Client: The target is the protocatechuate 3,4-dioxygenase beta subunit from Gloeobacter.

Target sequence: MRAHGLVLAGLGLLLALPAQAETVYGRVFETLQGSVFTGAKVILLSNPPQQTTTDGQGQYWFRDVKPGAYLVRLVIAGRPEITGRVIVHRGTTIAHLDLSKIGTPGSEDEY

Starting minibinder: QNHLYFNDGGNGGANETDEEIRRRIRRLLRELRELIREYRRRGLSEKAIETLKILRRIAEDALRKPRSREIVRADADFVEYMIELFAEKLRAQ

Co-folded model of the target and the binder:
């Protein structure tokens, strides 16, 4: 007679939502010189911070990121460290990092 | 917000089907082959040719590897954007 209770308990477990675990995908490049950057360290200033390195095509990924606004730090050998911003939304967030815009004085001050 | 996306609205306007995106990528591959040949013919920058080859590989991977439509479109958009930059530089020569 109480099979209804087991169904409700099972239904309750099915209603348990997973933690928000979104993905950030992008590439590191520079339009002024037409360059794609391999081996660049990309640091997402989430809590805790996540870190990855661009591959041979300048590609990088972060997984398990909650939606929100984050600073992204970019470390390339021989260059000053650069900070950018990314807004992570539900689903896959595309965040290409153009060094011509991040590292220039006008890129952060322009609308 | 100005995230350093060249393509901040790239996922908003286009309702390309999977086949339309793949057809676009095949076109981009043809354009890349032409650009590489022309840059070589004119003796232009080795670094530029290296980048064009990387773009070619990105486009090839977008056709061959299983990826979501969002990622495939983002790669196609990126390659197309970079192709136009190199083509513009070539026209200015």
């Amino acid at each position: 007679m109480r099979a209804h209770g087991l169904v409700l308990a099972g239904l309750g477990l099915l209603l348990a939502l997973p933690a928000q675990a979104e993905t950030v995908y992008g590439r590191v490049f520079e339009t002024l010189q037409g360059s794609v950057f391999t081996g660049a360290k990309v640091i997402l200033l989430s809590n805790p911070p996540q870190q990855t390195t661009t591959d041979g095509q300048g590609q990088y990924w972060f997984r398990d990121v909650k939606p929100g606004a984050y600073l992204v730090r970019l470390v390339i050998a021989g260059r000053p460290e650069i900070t950018g911003r990314v807004i992570v939304h539900r689903g896959t967030t595309i965040a290409h990092l153009d060094l011509s815009k991040i590292g220039t004085p006008g890129s952060e001050d322009e609308y | 917000q100005n995230h350093l996306y060249f393509n901040d609205g790239g996922n908003g306007g286009a309702n390309e089907t999977d086949e339309e995106i793949r057809r676009r990528i095949r076109r981009l591959l043809r354009e890349l082959r032409e650009l590489i040949r022309e840059y070589r013919r004119r003796g232009l920058s080795e670094k530029a040719i290296e980048t064009l080859k990387i773009l070619r590989r990105i486009a090839e991977d977008a056709l061959r590897k299983p990826r979501s439509r969002e990622i495939v479109r983002a790669d196609a958009d990126f390659v197309e954007y970079m192709i136009e930059l190199f083509a513009e530089k070539l026209r200015a020569q």

Consultant: The structures and binding effects discussed here are all computed estimates, which only experiments could confirm.

Client: The first step is F78L in the binder. What happens?

Consultant: F78, on helix 3, rests against target R27, F29 and H96. Leucine is predicted to leave the stability of the complex about the same, so the starting design remains the incumbent, the best so far. L78 keeps R27 and F29 but loses H96, suggesting that a smaller hydrophobic side chain can cover the essentials here.

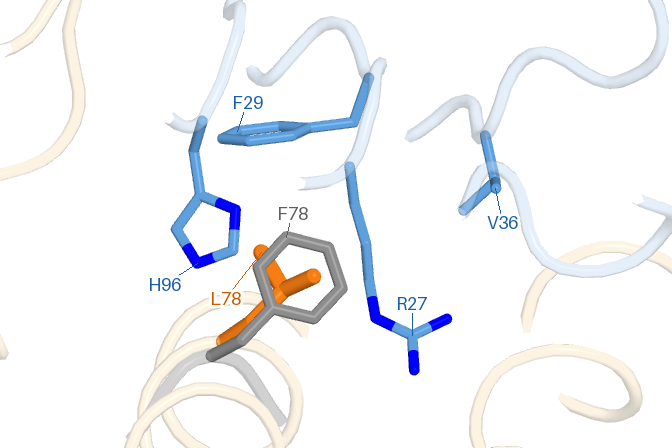
Binder mutation F78L, with the old side chain gray, the new one orange, and target R27, F29, V36 and H96 blue. Only one of the repeated predictions is pictured each time, with dashes for its possible hydrogen bonds; the text goes by what most predictions agree on, which may be fewer bonds.

Client: What about M82W?

Consultant: M82, also on helix 3, lies against target F29 and G34. The mutation is predicted to destabilize the complex strongly and is dropped. No reliable pose emerges, but tryptophan may be too bulky for a spot so close to the target's backbone.

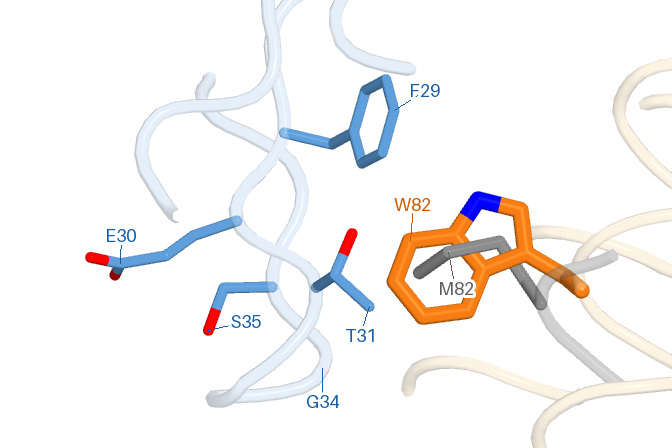
M82W beside target F29, T31 and G34.

Client: And I58M/K89R together?

Consultant: I58 on helix 2 contacts target R27 and Q57, while K89 on helix 3 only grazes target L32. The pair is predicted to destabilize the complex, so neither is kept. The binder's placement becomes uncertain, and this step alone cannot assign the blame.

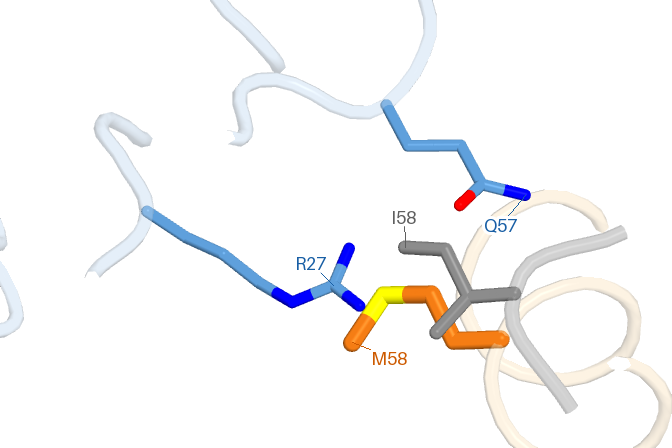
I58M beside target R27 and Q57.

Client: What does I58M do by itself?

Consultant: Replacing only that isoleucine, next to target R27 and Q57, is predicted to destabilize the complex strongly, and the incumbent stays. Again there is no dependable pose. A compact, branched side chain may support those long target residues better than flexible methionine does. The milder loss with K89R present hints that the arginine helps.

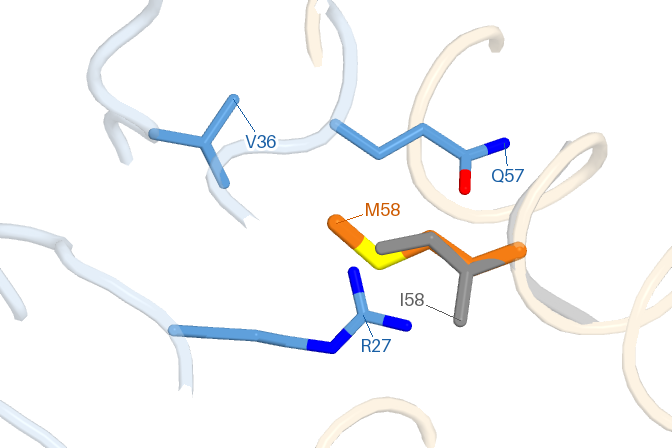
I58M with target R27, V36 and Q57.

Client: How does A59G/K89R fare?

Consultant: A59 on helix 2 has no steady contact with the target, and K89 just brushes target L32. This pair is predicted to stabilize the complex and becomes the incumbent. G59 still lacks a steady partner, but R89 hydrogen-bonds to the backbone of target T31 and L32. Arginine offers several donors to backbone carbonyls, making it the likelier contributor, although this step does not separate the two mutations.

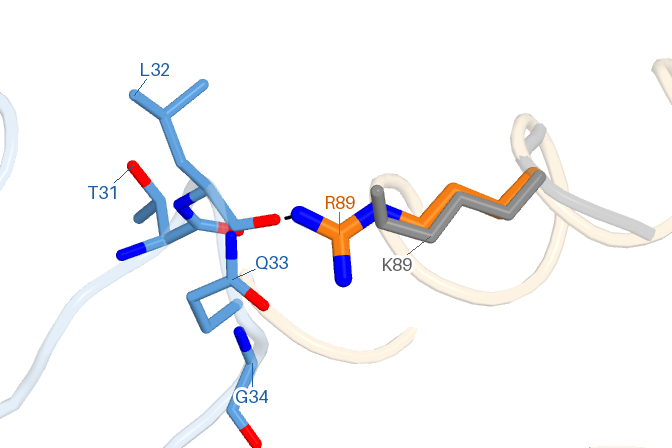
K89R beside target T31, L32, Q33 and G34.

Client: With A59G/K89R carried forward, what does F78L/F86L do?

Consultant: In the incumbent, F78 contacts target R27 and F29, and F86, further along helix 3, covers target G34. The double mutation is predicted to destabilize the complex severely and is discarded. L78 reaches target R27, F29 and H96, but L86 hardly meets G34. Glycine leaves its backbone exposed, which may suit a broad, flat ring. Since F78L was tolerated in the starting design, suspicion falls on F86L or on losing both rings at once.

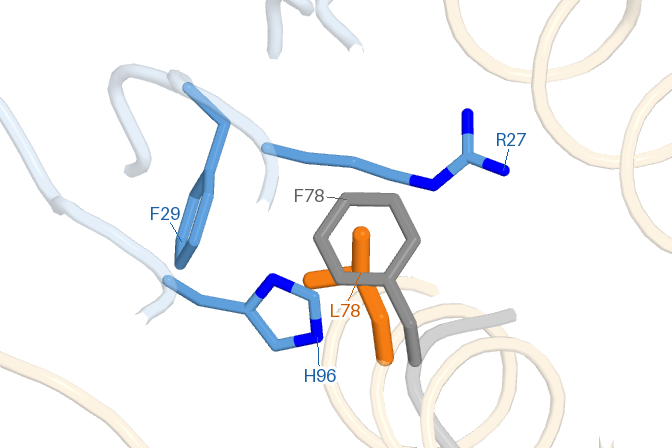
F78L with target R27, F29 and H96.

Client: What about L4I/I58H?

Consultant: L4, in the binder's N-terminal loop, nestles against target G84, L97 and I102, and I58 meets target R27 and Q57. Together the mutations are predicted to destabilize the complex strongly, and both are dropped. With no trustworthy pose, the cause is open, though a polar histidine ring could plausibly upset the already sensitive position 58.

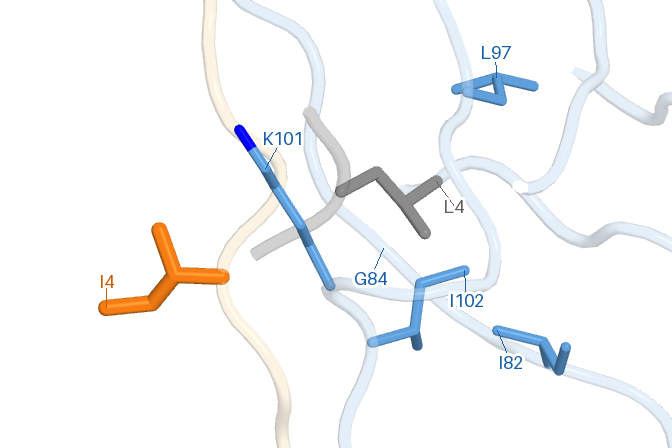
L4I, with the variant laid onto the earlier design's pose, near target G84, L97 and I102.

Client: And I54L/F78W?

Consultant: I54 on helix 2 touches target V36 and Q57, and F78 touches target R27 and F29. This step is predicted to destabilize the complex, so the incumbent holds. W78 keeps both partners, while L54 loses Q57. Binder I71, M82 and L85 also lose target W61, G34 and T31, respectively. The altered shapes may keep helix 3 from seating evenly, but either mutation could be responsible.

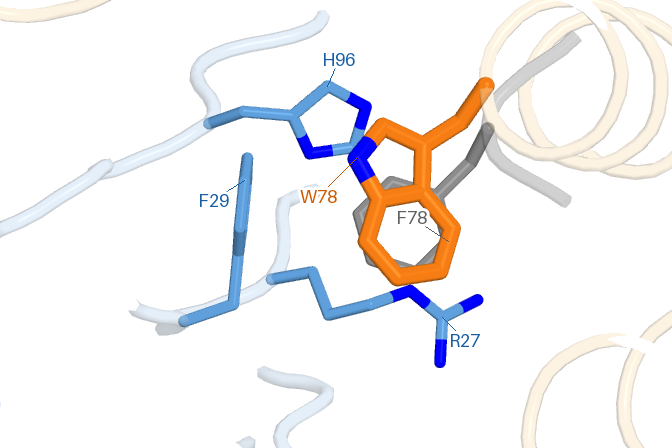
F78W beside target R27, F29 and H96.

Client: What happens with R89E?

Consultant: R89 donates hydrogen bonds to the backbone of target T31 and L32. Reversing its charge is predicted to destabilize the complex greatly, and arginine stays. The variant has no well-defined pose. Glutamate cannot donate those bonds, and its charge would probably sit poorly beside carbonyl oxygens.

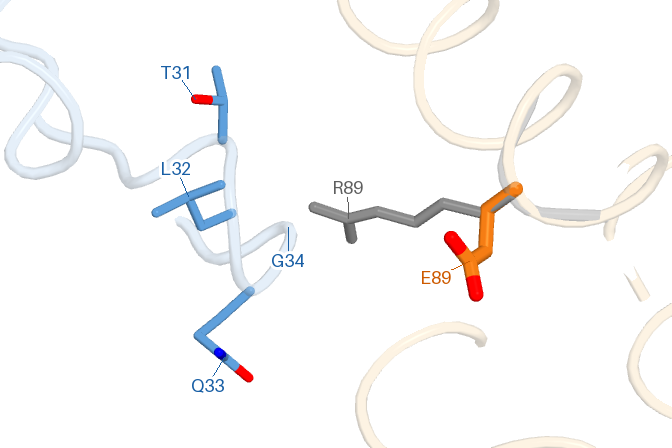
R89E, with the variant laid onto the earlier design's pose, near target T31, L32, Q33 and G34.

Client: How about E70Y?

Consultant: E70, early in helix 3, makes only glancing contact with target T92. Tyrosine is predicted to destabilize the complex strongly and is not kept. Y70 finds no steady partner on the target, so the contacts do not explain a loss this large.

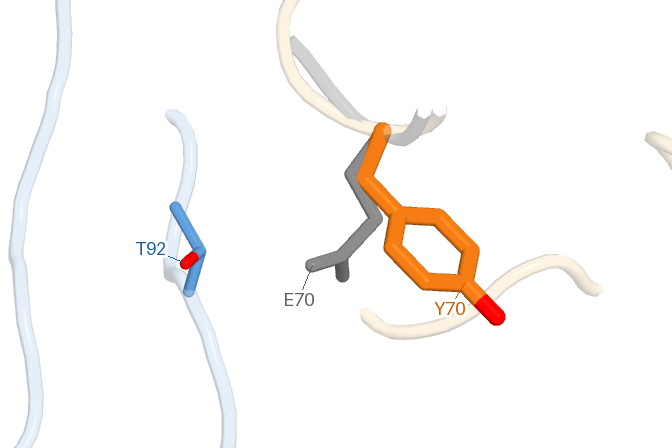
E70Y near target T92.

Client: What does D8Y do?

Consultant: D8, in the N-terminal loop, skims target H89 and I94. The predicted stability of the complex is essentially unchanged, and the incumbent stays. Y8 brushes target E110 and Y111 instead, while binder I71 loses target W61 and binder M82 loses target F29. Position 8 seems to trade one marginal contact for another.

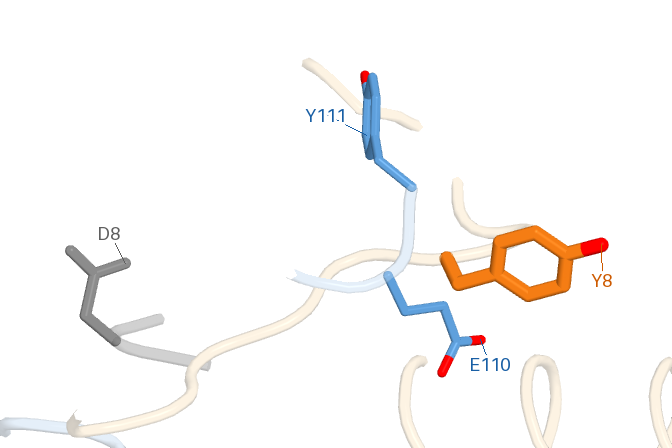
D8Y, with the old binder laid onto the new pose, near target E110 and Y111.

Client: And L4Y/F78Q?

Consultant: L4 sits against target G84, L97 and I102, and F78 against target R27 and F29. The combination is predicted to destabilize the complex severely and is set aside. The pose shifts: Y4 touches target I102 and S107, binder Y4 and F6 form backbone hydrogen bonds with target R85, and binder Y5 and F6 gain target I87 and V72, respectively. However, Q78 keeps only target F29, binder M82 loses that residue, and binder R89 loses its bond to target T31. Extra loop contacts apparently cannot make up for a loosened helix 3.

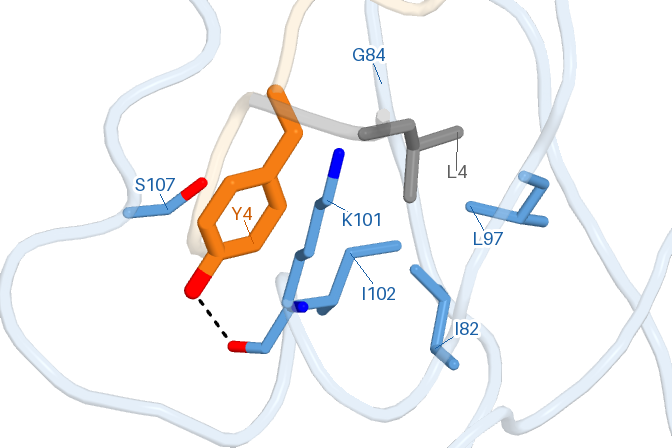
L4Y among target G84, L97, I102 and S107.

Client: What comes of R57I/I71M?

Consultant: R57 on helix 2 lightly touches target Q57, and I71 on helix 3 leans on target Y25 and W61. These mutations are predicted to destabilize the complex and are dropped. I57 settles against target Q57, while M71 keeps only Y25. Binder R67 and A74 gain contacts with target Y25, and binder E70 with target T92, but binder D61 loses its hydrogen bond to target Q57. That loss may outweigh the gains, though neither mutation is isolated.

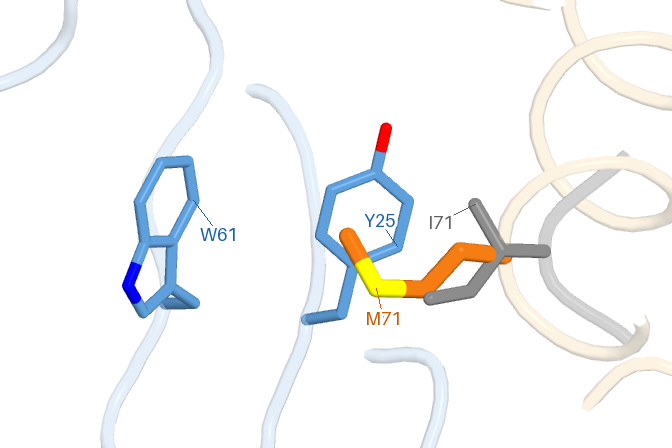
I71M beside target Y25 and W61.

Client: What about R89Y?

Consultant: This replaces the arginine bonded to the backbone of target T31 and L32. It is predicted to destabilize the complex strongly, so R89 remains. No convincing pose results. Like glutamate, tyrosine lacks arginine's positive charge and multiple donors, which may account for both outcomes.

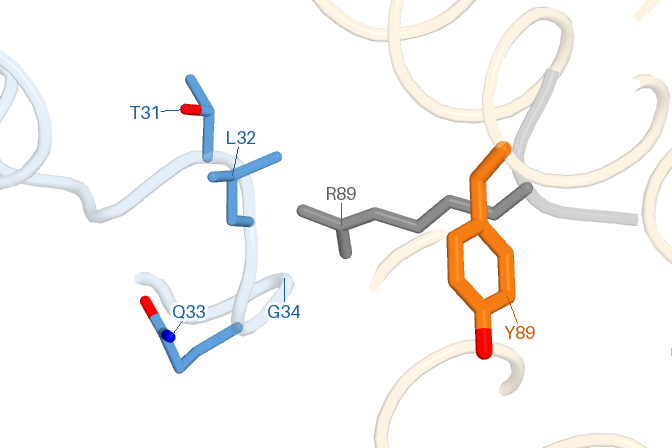
R89Y with target T31, L32, Q33 and G34.

Client: How does I58M fare on the current incumbent?

Consultant: I58 still lies against target R27 and Q57. Methionine is once more predicted to destabilize the complex greatly and is rejected. The pose is unresolved, and the apparent need for isoleucine's shape persists with G59 and R89 present.

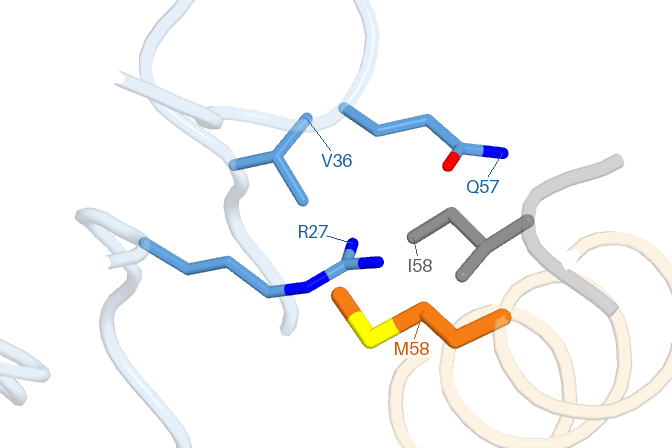
I58M near target R27, V36 and Q57.

Client: And F78Q alone?

Consultant: The F78 ring covers target R27 and F29. Glutamine is predicted to destabilize the complex strongly, leaving the incumbent in place. The binder cannot be placed reliably. Since leucine was tolerated in the starting design, polarity is a likelier problem than smaller size, and this mutation could suffice to explain the L4Y/F78Q result.

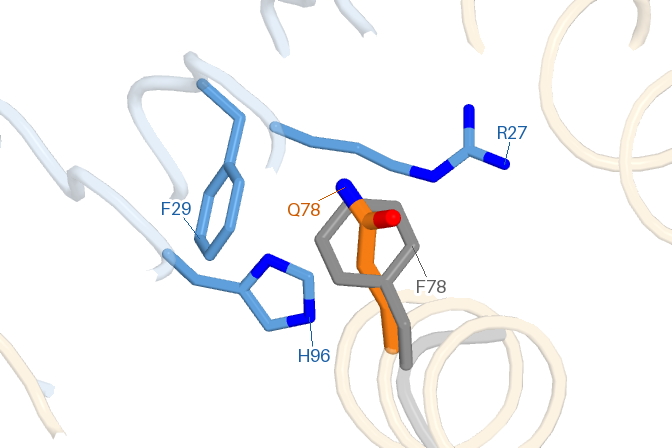
F78Q beside target R27, F29 and H96.

Client: What does M82F do?

Consultant: M82 contacts target F29 and G34. Phenylalanine is predicted to stabilize the complex strongly, and this variant becomes the incumbent. F82 keeps the same partners, while binder F6 gains packing with target V72, binder D75 with target Y25, and binder Y81 forms a hydrogen bond to target T31. A rigid single ring probably fits between the target's aromatic side chain and glycine backbone better than methionine, without tryptophan's bulk.

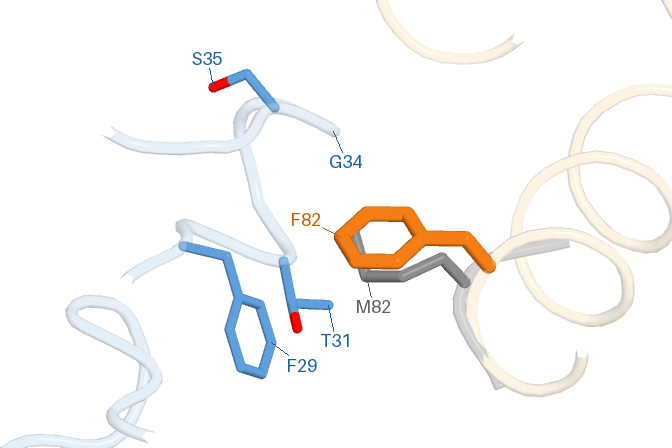
M82F with target F29, T31, G34 and S35.

Client: With M82F carried forward, what about A14E?

Consultant: A14 is a loop residue without a steady target contact. The mutation is predicted neither to stabilize nor to destabilize the complex appreciably, and it is not adopted. E14 has no steady partner either. The pose shifts and binder F6 loses target V72, suggesting that this contact is dispensable.

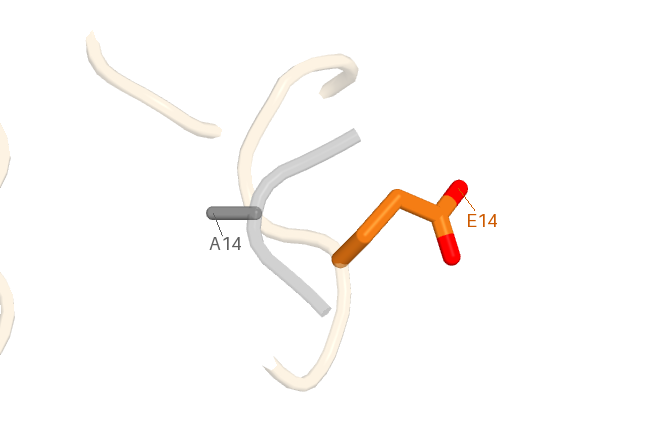
A14E, with no target residue close enough to be drawn.

Client: Which design is best overall?

Consultant: The one carrying A59G/M82F/K89R. Together these mutations are predicted to stabilize the complex greatly relative to the start, and the interface is modelled with confidence.

Final sequence: QNHLYFNDGGNGGANETDEEIRRRIRRLLRELRELIREYRRRGLSEKAIETLKILRRIGEDALRKPRSREIVRADADFVEYFIELFAERLRAQ

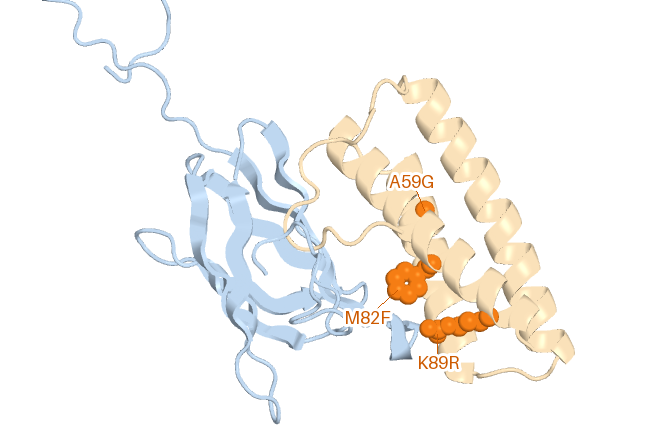
The whole final complex, with the target pale blue, the binder pale orange and the side chains that differ from the start as orange spheres.

Client: So what does this target want from a binder?

Consultant: The predictions favor a hydrophobic face on helix 3, with binder F78, F82 and F86 covering the patch around target F29 and G34. Phenylalanine is the best residue tried at 82. Position 78 tolerates leucine in the starting design, and 86 probably needs its ring. Beside them, arginine is favored at binder position 89, where it can donate a hydrogen bond to the backbone of target T31.

On helix 2, the models favor branched I54 and I58 against the patch formed by target R27, V36 and Q57. Polar contacts complete the modelled interface, though none of these side chains is tested directly: binder T51 bonds to target G34, D61 to target Q57, D75 to target Y25 and R27, and Y81 to target T31.

The predictions argue against methionine at binder position 58, tyrosine at 70, glutamine at 78, tryptophan at 82, and glutamate or tyrosine at 89. Mutations in the N-terminal loop bring no predicted gain, so the close fit of the two helices comes first.